# Substitutions in a minibinder against PilT

A tryptophan, its broad ring open to contact, marked one end of the site on the target, twitching motility protein PilT from Spirochaetota. All structures and binding effects described here were computed, and none was measured.

Target sequence: MNILLDTHIALWSLVDDSRLDKKARTMIEREDNRIFWSVASMWEVAIKHSLKPDRIPLSGAEFLHYCEQAGYECLPIRERHVMALESLPLIHADPFDRILVSQALAEAMVLLTHDTILSGYGEPVVVV

Starting binder sequence: MSSQELMLMVFAIDFNALLPYADNPEELAERFFEAAERGDLEEAYRTHEELAERVKERARREAQ

Predicted structure:
Amino acid sequence: MNILLDTHIALWSLVDDSRLDKKARTMIEREDNRIFWSVASMWEVAIKHSLKPDRIPLSGAEFLHYCEQAGYECLPIRERHVMALESLPLIHADPFDRILVSQALAEAMVLLTHDTILSGYGEPVVVV
Amino acid sequence: MSSQELMLMVFAIDFNALLPYADNPEELAERFFEAAERGDLEEAYRTHEELAERVKERARREAQ
Repeated sequence: MNILLDTHIALWSLVDDSRLDKKARTMIEREDNRIFWSVASMWEVAIKHSLKPDRIPLSGAEFLHYCEQAGYECLPIRERHVMALESLPLIHADPFDRILVSQALAEAMVLLTHDTILSGYGEPVVVV
Repeated sequence: MSSQELMLMVFAIDFNALLPYADNPEELAERFFEAAERGDLEEAYRTHEELAERVKERARREAQ
């Protein structure tokens, strides 16, 4: 299956953080799964690292580098992903989460997340 | 469009969706528009976060 990692799942996977649970590790490590990271997550890391480096300890450039080393596939942001936001329910206010949900829907991917609030978007979201 | 320009549009769509639910949003809207015009992604995000906080505060007050 095609799996889009949310930003925190991607960060935890790249640094082997213990907060990444066993189900998530199994899904990411299966050879028949294709693992994607979003350019939107790179921007989230870059912006939040610049604003609060203690909370996000990787730069955007480091995030990109580790994703490439892990063999995760890049999902670019496209205009159709952004336009689909206009029809996405406003369940919560996080714009990075919302663009990731929009991308997962548009590309028929599973969005893997730790955030239980995102389960309100339904089928593309798998909470771990 | 570049990924930076697309991210600014993401912030703009969500900022506009929040505006009706915030108290006194006009100063934040001016700051957001100015940041977006100059391509300042960090300030656009920061301004969005301030608006989202005003939305939460209003929602909490109205629930009382």

Below, three-letter names such as Trp43 denote target residues, while binder residues are spelled out. The 64-residue binder lay with its first helix across Trp43, Val82, Pro95 and Arg98, and its third against Ile47 and Leu51. Each candidate was made from the best design so far and compared with it.

## Candidate 1

The substitutions were serine 3 to glutamine and aspartate 14 to asparagine, both in the first helix. The serine had hydrogen-bonded to Trp43, and the aspartate had touched Pro95 and formed a salt bridge with Arg98.

The predicted complex was tighter, and both substitutions were kept. Glutamine reached Val39, Pro76 and Ile77, bonding to the Ile77 backbone. Asparagine hydrogen-bonded to Arg98 and the Ala93 backbone. Amides both donate and accept hydrogen bonds, which may have outweighed the lost salt bridge.

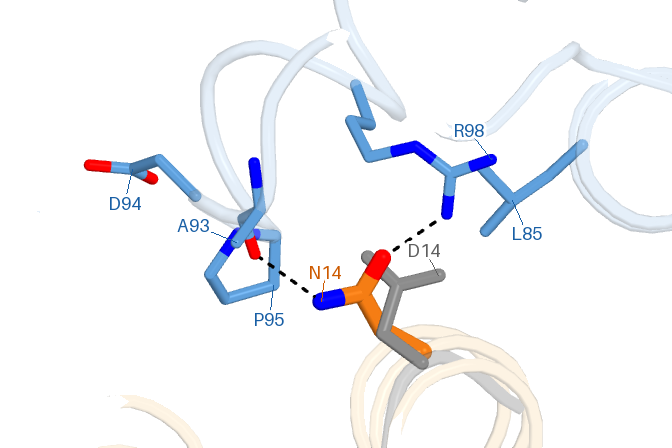
Aspartate 14 to asparagine near Ala93, Pro95 and Arg98, with the old side chain gray, the new one orange and target residues blue. The close-ups each come from a single predicted structure, whose polar contacts are dashed; the description keeps to bonds found in a majority of the models.

## Candidate 2

This candidate changed leucine 6 to tyrosine, methionine 7 to glutamine, phenylalanine 11 to methionine and arginine 46 to valine. Leucine had lain along Ile77 to Glu79, methionine against Ala40, Trp43, Ile77 and Phe96, and phenylalanine against Ile47, Pro95 and Phe96. Arginine had grazed Leu51.

The variant was predicted to associate far less readily. Tyrosine bonded to Glu79 and valine met Leu51, but glutamine retained only Trp43 and methionine 11 scarcely reached Phe96. Lost hydrophobic packing probably dominated.

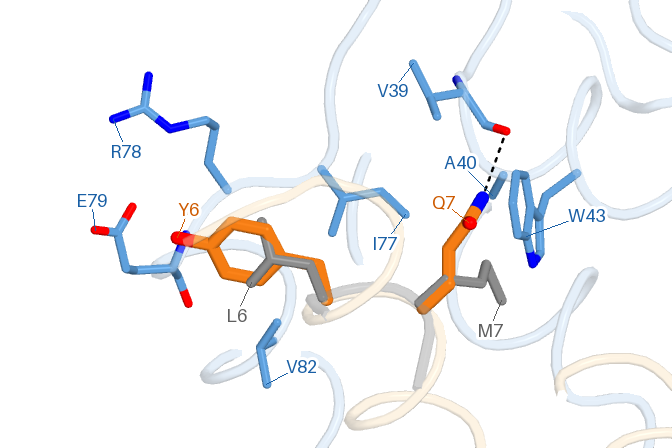
Leucine 6 to tyrosine and methionine 7 to glutamine near Trp43, Ile77 and Glu79.

## Candidate 3

Next came isoleucine 13 to valine, asparagine 14 to serine, glutamate 42 to serine and tyrosine 45 to lysine. In order, the old residues had contacted Leu85 and Glu86; Ala93, Pro95 and Arg98; Ser50; and Ile47, Leu51 and Phe96.

Predicted affinity seemed far lower, and no reliable binding arrangement emerged. A charged lysine would suit tyrosine's hydrophobic surroundings poorly, though no single cause could be isolated.

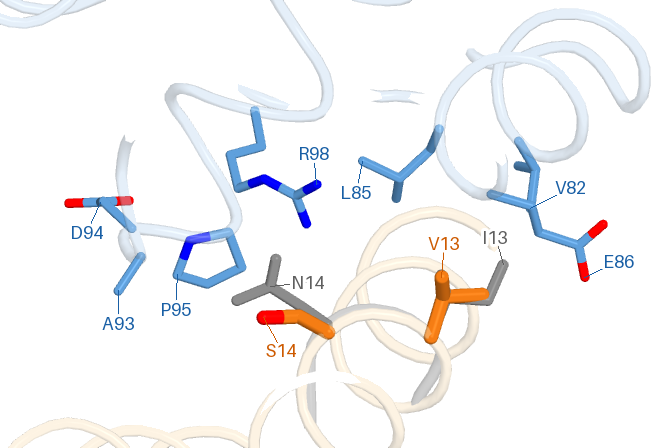
Isoleucine 13 to valine and asparagine 14 to serine, overlaid on the earlier pose near Leu85, Pro95 and Arg98.

## Candidate 4

The substitutions were glutamine 4 to proline, phenylalanine 11 to leucine, arginine 46 to lysine and histidine 48 to tyrosine. Glutamine had rested on Trp43, phenylalanine on Ile47, Pro95 and Phe96, histidine on Pro95, and arginine lightly on Leu51.

With these engineered in, the target was expected to find a looser partner. Proline kept Trp43, lysine met Leu51 and leucine held only Pro95. Tyrosine bonded to the Ala93 backbone, while asparagine 14 lost that bond. This exchange, or proline's effect on the helix, may have been costly.

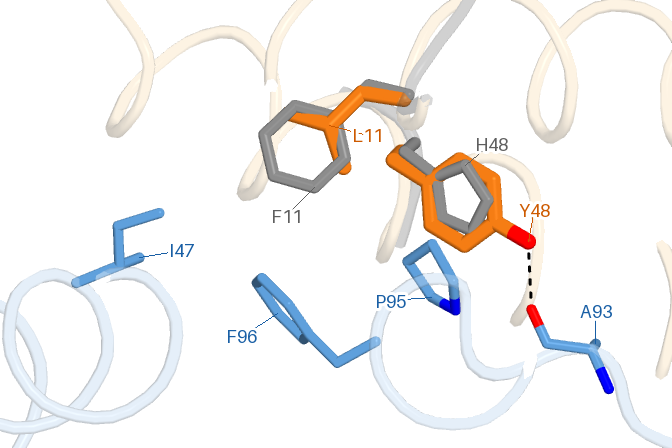
Phenylalanine 11 to leucine and histidine 48 to tyrosine near Ala93, Pro95 and Phe96.

## Candidate 5

This candidate changed glutamine 4 to lysine, alanine 17 to glutamine and alanine 52 to methionine. Glutamine 4 had touched Trp43, alanine 17 had just reached Leu90, and alanine 52 had no stable contact.

Under these substitutions, predicted binding was better, and all were carried forward. Lysine stayed on Trp43. Glutamine 17 lay against Leu90 and bonded to Arg98 and the Glu86 backbone, while methionine covered Ala93 and Pro95. The longer side chains plausibly filled space the alanines had left empty.

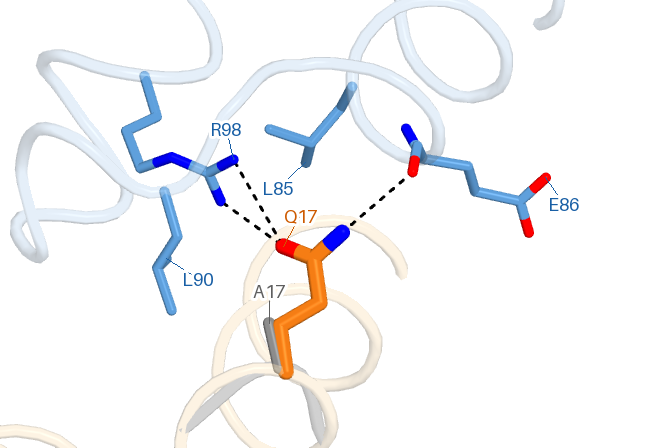
Alanine 17 to glutamine near Glu86, Leu90 and Arg98.

## Candidate 6

Phenylalanine 11 to leucine was paired with glutamate 34 to serine. The ring had spanned Ile47, Pro95 and Phe96, while the glutamate, in the second helix, had no lasting contact.

For predicted binding, the pair was roughly neutral and was not adopted. Serine stayed clear of the target and leucine touched only Pro95. Leucine's hydrophobic bulk apparently sufficed, suggesting that other substitutions had hurt candidate 4.

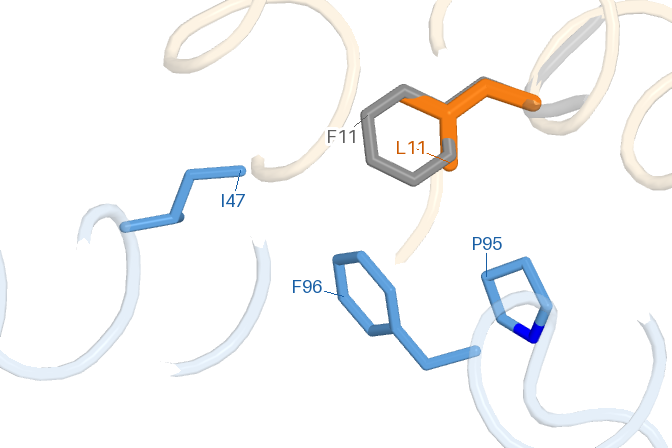
Phenylalanine 11 to leucine near Ile47, Pro95 and Phe96.

## Candidate 7

The substitutions were glutamine 3 to glutamate, glutamine 17 to lysine, tyrosine 45 to arginine and arginine 46 to leucine. The glutamines had bonded to Ile77 and to Glu86 and Arg98, respectively. Tyrosine had covered Ile47, Lys48, Pro95 and Phe96, and arginine had brushed Leu51.

The complex was predicted to be far looser, with no dependable placement of the binder. Positive charges near Arg98 and on tyrosine's largely hydrophobic patch were plausible causes.

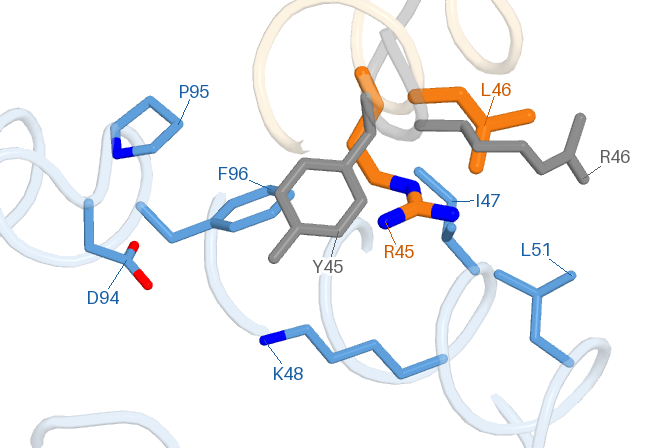
Tyrosine 45 to arginine and arginine 46 to leucine near Ile47, Leu51 and Phe96.

## Candidate 8

Valine 10 to tyrosine came with leucine 41 to asparagine. Valine had sat against Leu85 and Ile99, and leucine against Trp43 and Ile47.

This variant was expected to associate far less readily. Tyrosine added Val82, Pro95, Arg98 and a bond to the Ile99 backbone, and asparagine kept leucine's neighbors. However, phenylalanine 11 and glutamate 42 lost Ile47. The ring may have wedged the surfaces apart, or the amide may have suited its nonpolar neighbors poorly.

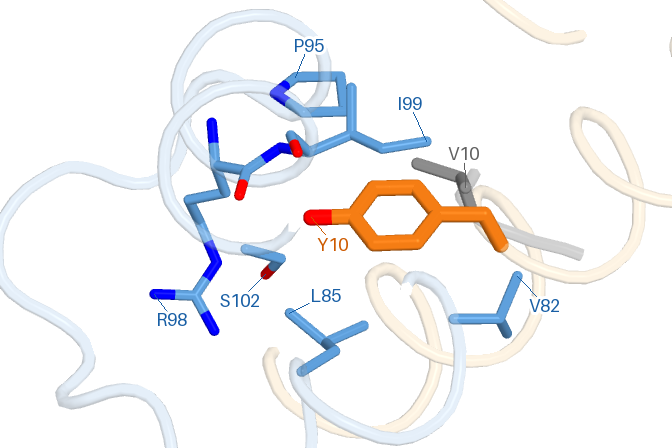
Valine 10 to tyrosine near Val82, Leu85 and Ile99.

## Candidate 9

This candidate changed lysine 4 to aspartate, phenylalanine 11 to isoleucine, asparagine 14 to phenylalanine and glutamate 42 to glutamine. Lysine had touched Trp43, and phenylalanine Ile47, Pro95 and Phe96. Asparagine had bonded to Ala93 and Arg98, and glutamate to Ser50.

Affinity appeared far lower in the prediction. Positions 4 and 42 kept their contacts, but isoleucine held only Pro95. Phenylalanine 14 spread from Leu90 to Arg98 without hydrogen bonds, and glutamine 17 lost its Glu86 bond. Extra packing seemingly could not replace this polar network.

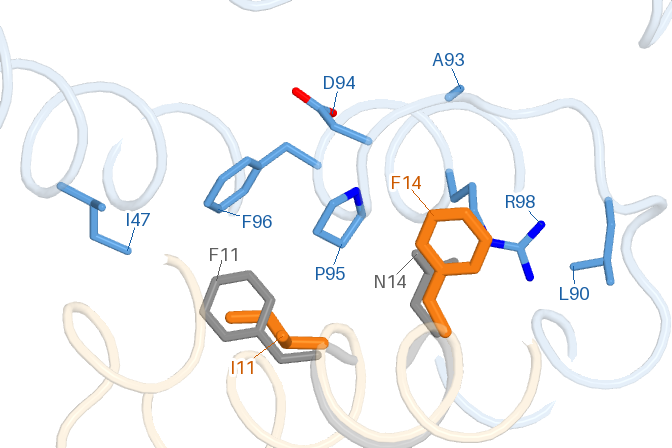
Asparagine 14 to phenylalanine and phenylalanine 11 to isoleucine near Ala93, Pro95 and Arg98.

## Candidate 10

The substitutions were phenylalanine 11 to threonine, asparagine 14 to threonine and glutamate 42 to alanine. The ring had covered Ile47, Pro95 and Phe96, the amide had linked Ala93 and Arg98, and glutamate had met Ile47 and Ser50.

The target was predicted to find this a far looser partner. Threonine 11 touched only Pro95, threonine 14 kept the Arg98 bond but missed Ala93, and alanine hardly reached Ile47. The shorter side chains probably left the interface underfilled.

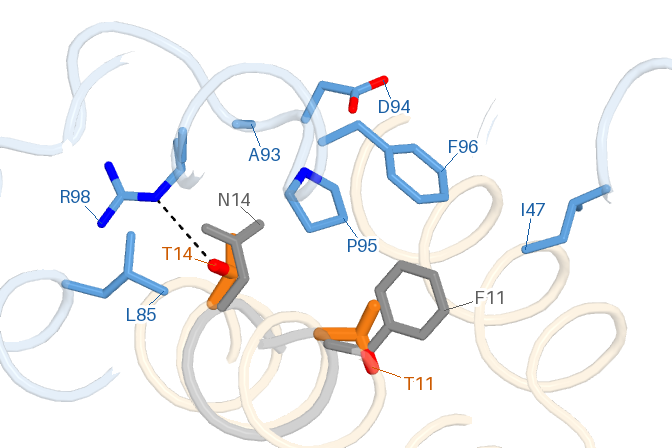
Asparagine 14 to threonine and phenylalanine 11 to threonine near Pro95, Phe96 and Arg98.

## Candidate 11

Leucine 18 to methionine accompanied methionine 52 to tryptophan. Both old residues had touched Ala93, and methionine 52 also Pro95.

Under this pair, computed binding was worse. Methionine 18 only grazed Ala93, tryptophan missed Pro95, and tyrosine 21 lost Leu90. The new shapes perhaps followed this target loop less closely.

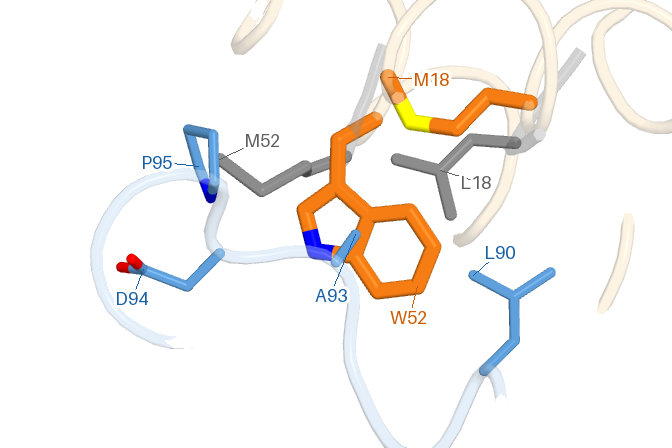
Methionine 52 to tryptophan and leucine 18 to methionine near Leu90, Ala93 and Pro95.

## Candidate 12

The substitutions were isoleucine 13 to leucine and leucine 41 to isoleucine. Position 13 had contacted Leu85 and Glu86, and position 41 Trp43 and Ile47.

For modelled binding, the swap was about neutral and was not retained. Leucine 13 only skimmed Val82 and Glu86, while isoleucine 41 kept both partners. Hydrophobic character seemed to matter more than branching.

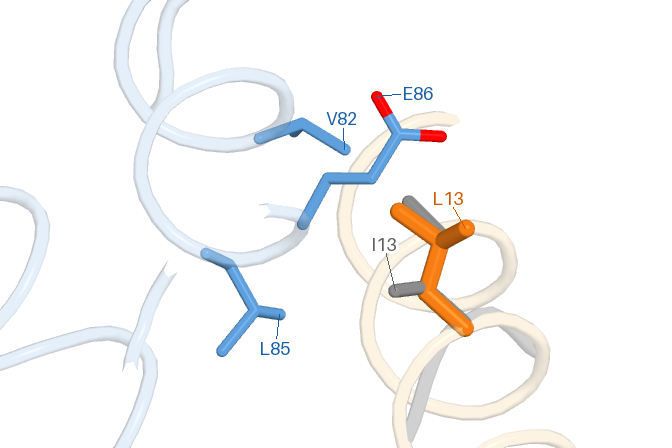
Isoleucine 13 to leucine near Val82, Leu85 and Glu86.

## Candidate 13

Glutamine 3 to aspartate came with leucine 18 to valine. Glutamine had touched Val39 and Pro76 and bonded to the Ile77 backbone, while leucine had rested on Ala93.

The predicted complex was looser. Aspartate retained only Val39, and valine met Leu90 instead of Ala93. Aspartate is shorter than glutamine and lacks its hydrogen-bond donor, which probably explained the missing backbone bond.

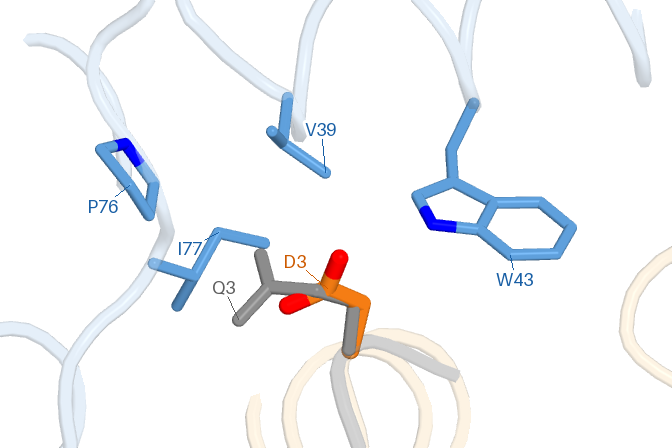
Glutamine 3 to aspartate near Val39, Pro76 and Ile77.

## Candidate 14

This candidate changed isoleucine 13 to valine, asparagine 16 to arginine, tyrosine 21 to arginine and glutamate 42 to leucine. Isoleucine had touched Leu85 and Glu86, tyrosine Leu90, and glutamate Ile47 and Ser50. Asparagine had no persistent contact.

The variant was predicted to associate more readily and became the best design so far. Positions 13 and 21 kept their partners, and arginine 16 stayed clear. Leucine 42 lay against Ile47 and Leu51, and tyrosine 45 and arginine 46 also settled onto Leu51. This enlarged hydrophobic patch was a likely contributor, although untested alone.

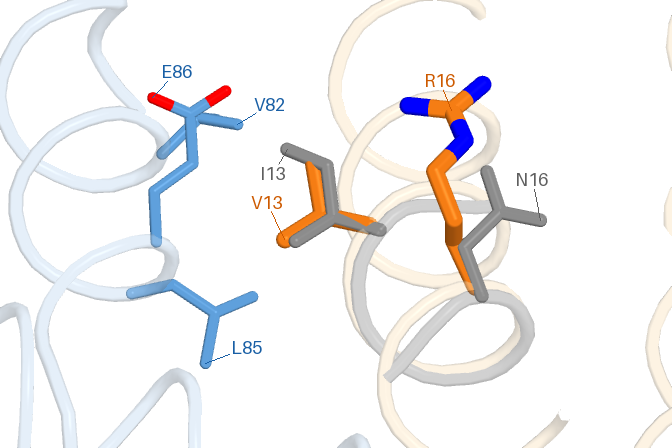
Isoleucine 13 to valine and asparagine 16 to arginine, with Val82, Leu85 and Glu86.

## Candidate 15

The substitutions were glutamine 3 to aspartate, histidine 48 to phenylalanine, glutamate 49 to alanine and methionine 52 to alanine. Glutamine had bonded to Ile77, histidine had touched Pro95, and methionine Ala93 and Pro95. Glutamate had no regular partner.

These seemed to leave predicted affinity lower. Phenylalanine kept Pro95, but aspartate again held only Val39, neither alanine made steady contact, and asparagine 14 lost its Ala93 bond. Shortening positions 3 and 52 probably undid earlier gains.

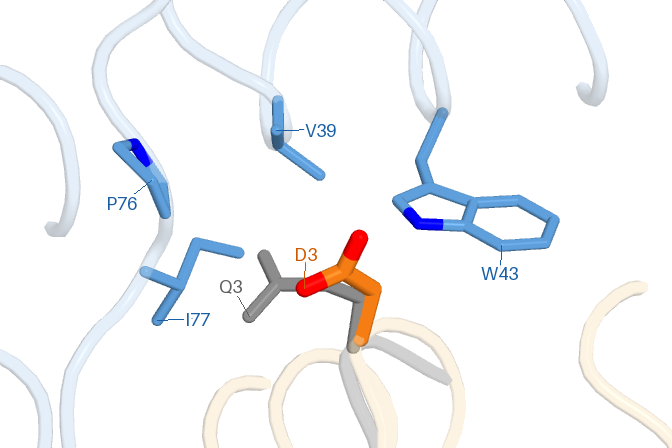
Glutamine 3 to aspartate beside Val39, Trp43 and Ile77.

## Candidate 16

Next came asparagine 14 to tyrosine, leucine 18 to aspartate and leucine 42 to threonine. Asparagine had linked Ala93 and Arg98, leucine 18 had covered Leu90 and Ala93, and leucine 42 Ile47 and Leu51.

The target was expected to find this a far looser partner. Tyrosine bonded to the Pro95 and Ile99 backbones instead, aspartate lost contact and threonine kept only Leu51. Binder positions 17, 21 and 52 also shed contacts, suggesting a disturbed fit around the loop.

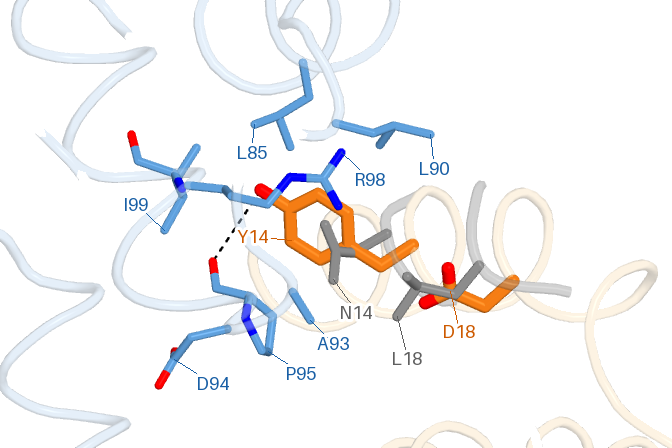
Asparagine 14 to tyrosine and leucine 18 to aspartate near Leu90, Pro95 and Arg98.

## Candidate 17

Phenylalanine 11 to leucine was paired with arginine 21 to tyrosine. Phenylalanine had touched Ile47, Pro95 and Phe96, and arginine Leu90.

Under these substitutions, predicted binding was essentially unaffected, and neither was kept. Leucine again held only Pro95, and tyrosine retained Leu90. Glutamate 49 came near the like-charged Asp94 without evident net cost. Both substituted positions appeared tolerant.

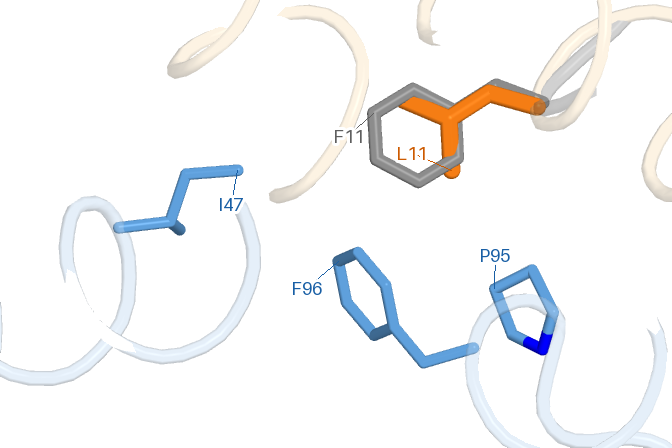
Phenylalanine 11 to leucine beside Ile47, Pro95 and Phe96.

## What the target favors

Candidate 14, which included the substitutions from candidates 1 and 5, was the best overall. Its interface was modelled with confidence, and its predicted binding was far better than the starting binder's.

Final binder sequence: MSQKELMLMVFAVNFRQLLPRADNPEELAERFFEAAERGDLLEAYRTHEELMERVKERARREAQ

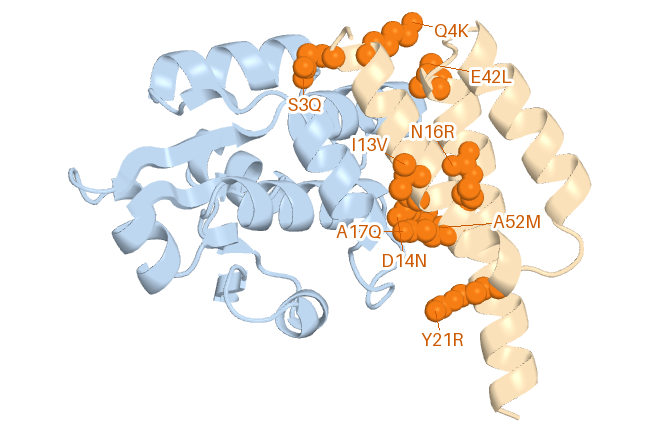
The final complex, with the target pale blue, the binder pale orange and side chains that differ from the start as orange spheres.

Because substitutions came in groups, individual preferences remained inferences. The predictions favored a hydrophobic center on the binder: methionine 7 against Trp43 and Phe96, compact valine 10 against Leu85 and Ile99, phenylalanine or leucine 11 on Pro95, and leucine or isoleucine 41 on Trp43. Leucine 42 and tyrosine 45 suited Ile47 and Leu51, while leucine 18 and methionine 52 suited the loop around Ala93.

Around this center, they favored amides that reached the target's backbone: glutamine 3 to Ile77, asparagine 14 to Ala93 and glutamine 17 to Glu86, with the latter two also bonding to Arg98. Positions 13 and 21 allowed some variety.

The predictions disfavored candidates with an acid at binder position 3, a positive charge at 45, aromatic rings at 10 or 14, or small polar residues in place of hydrophobic contacts.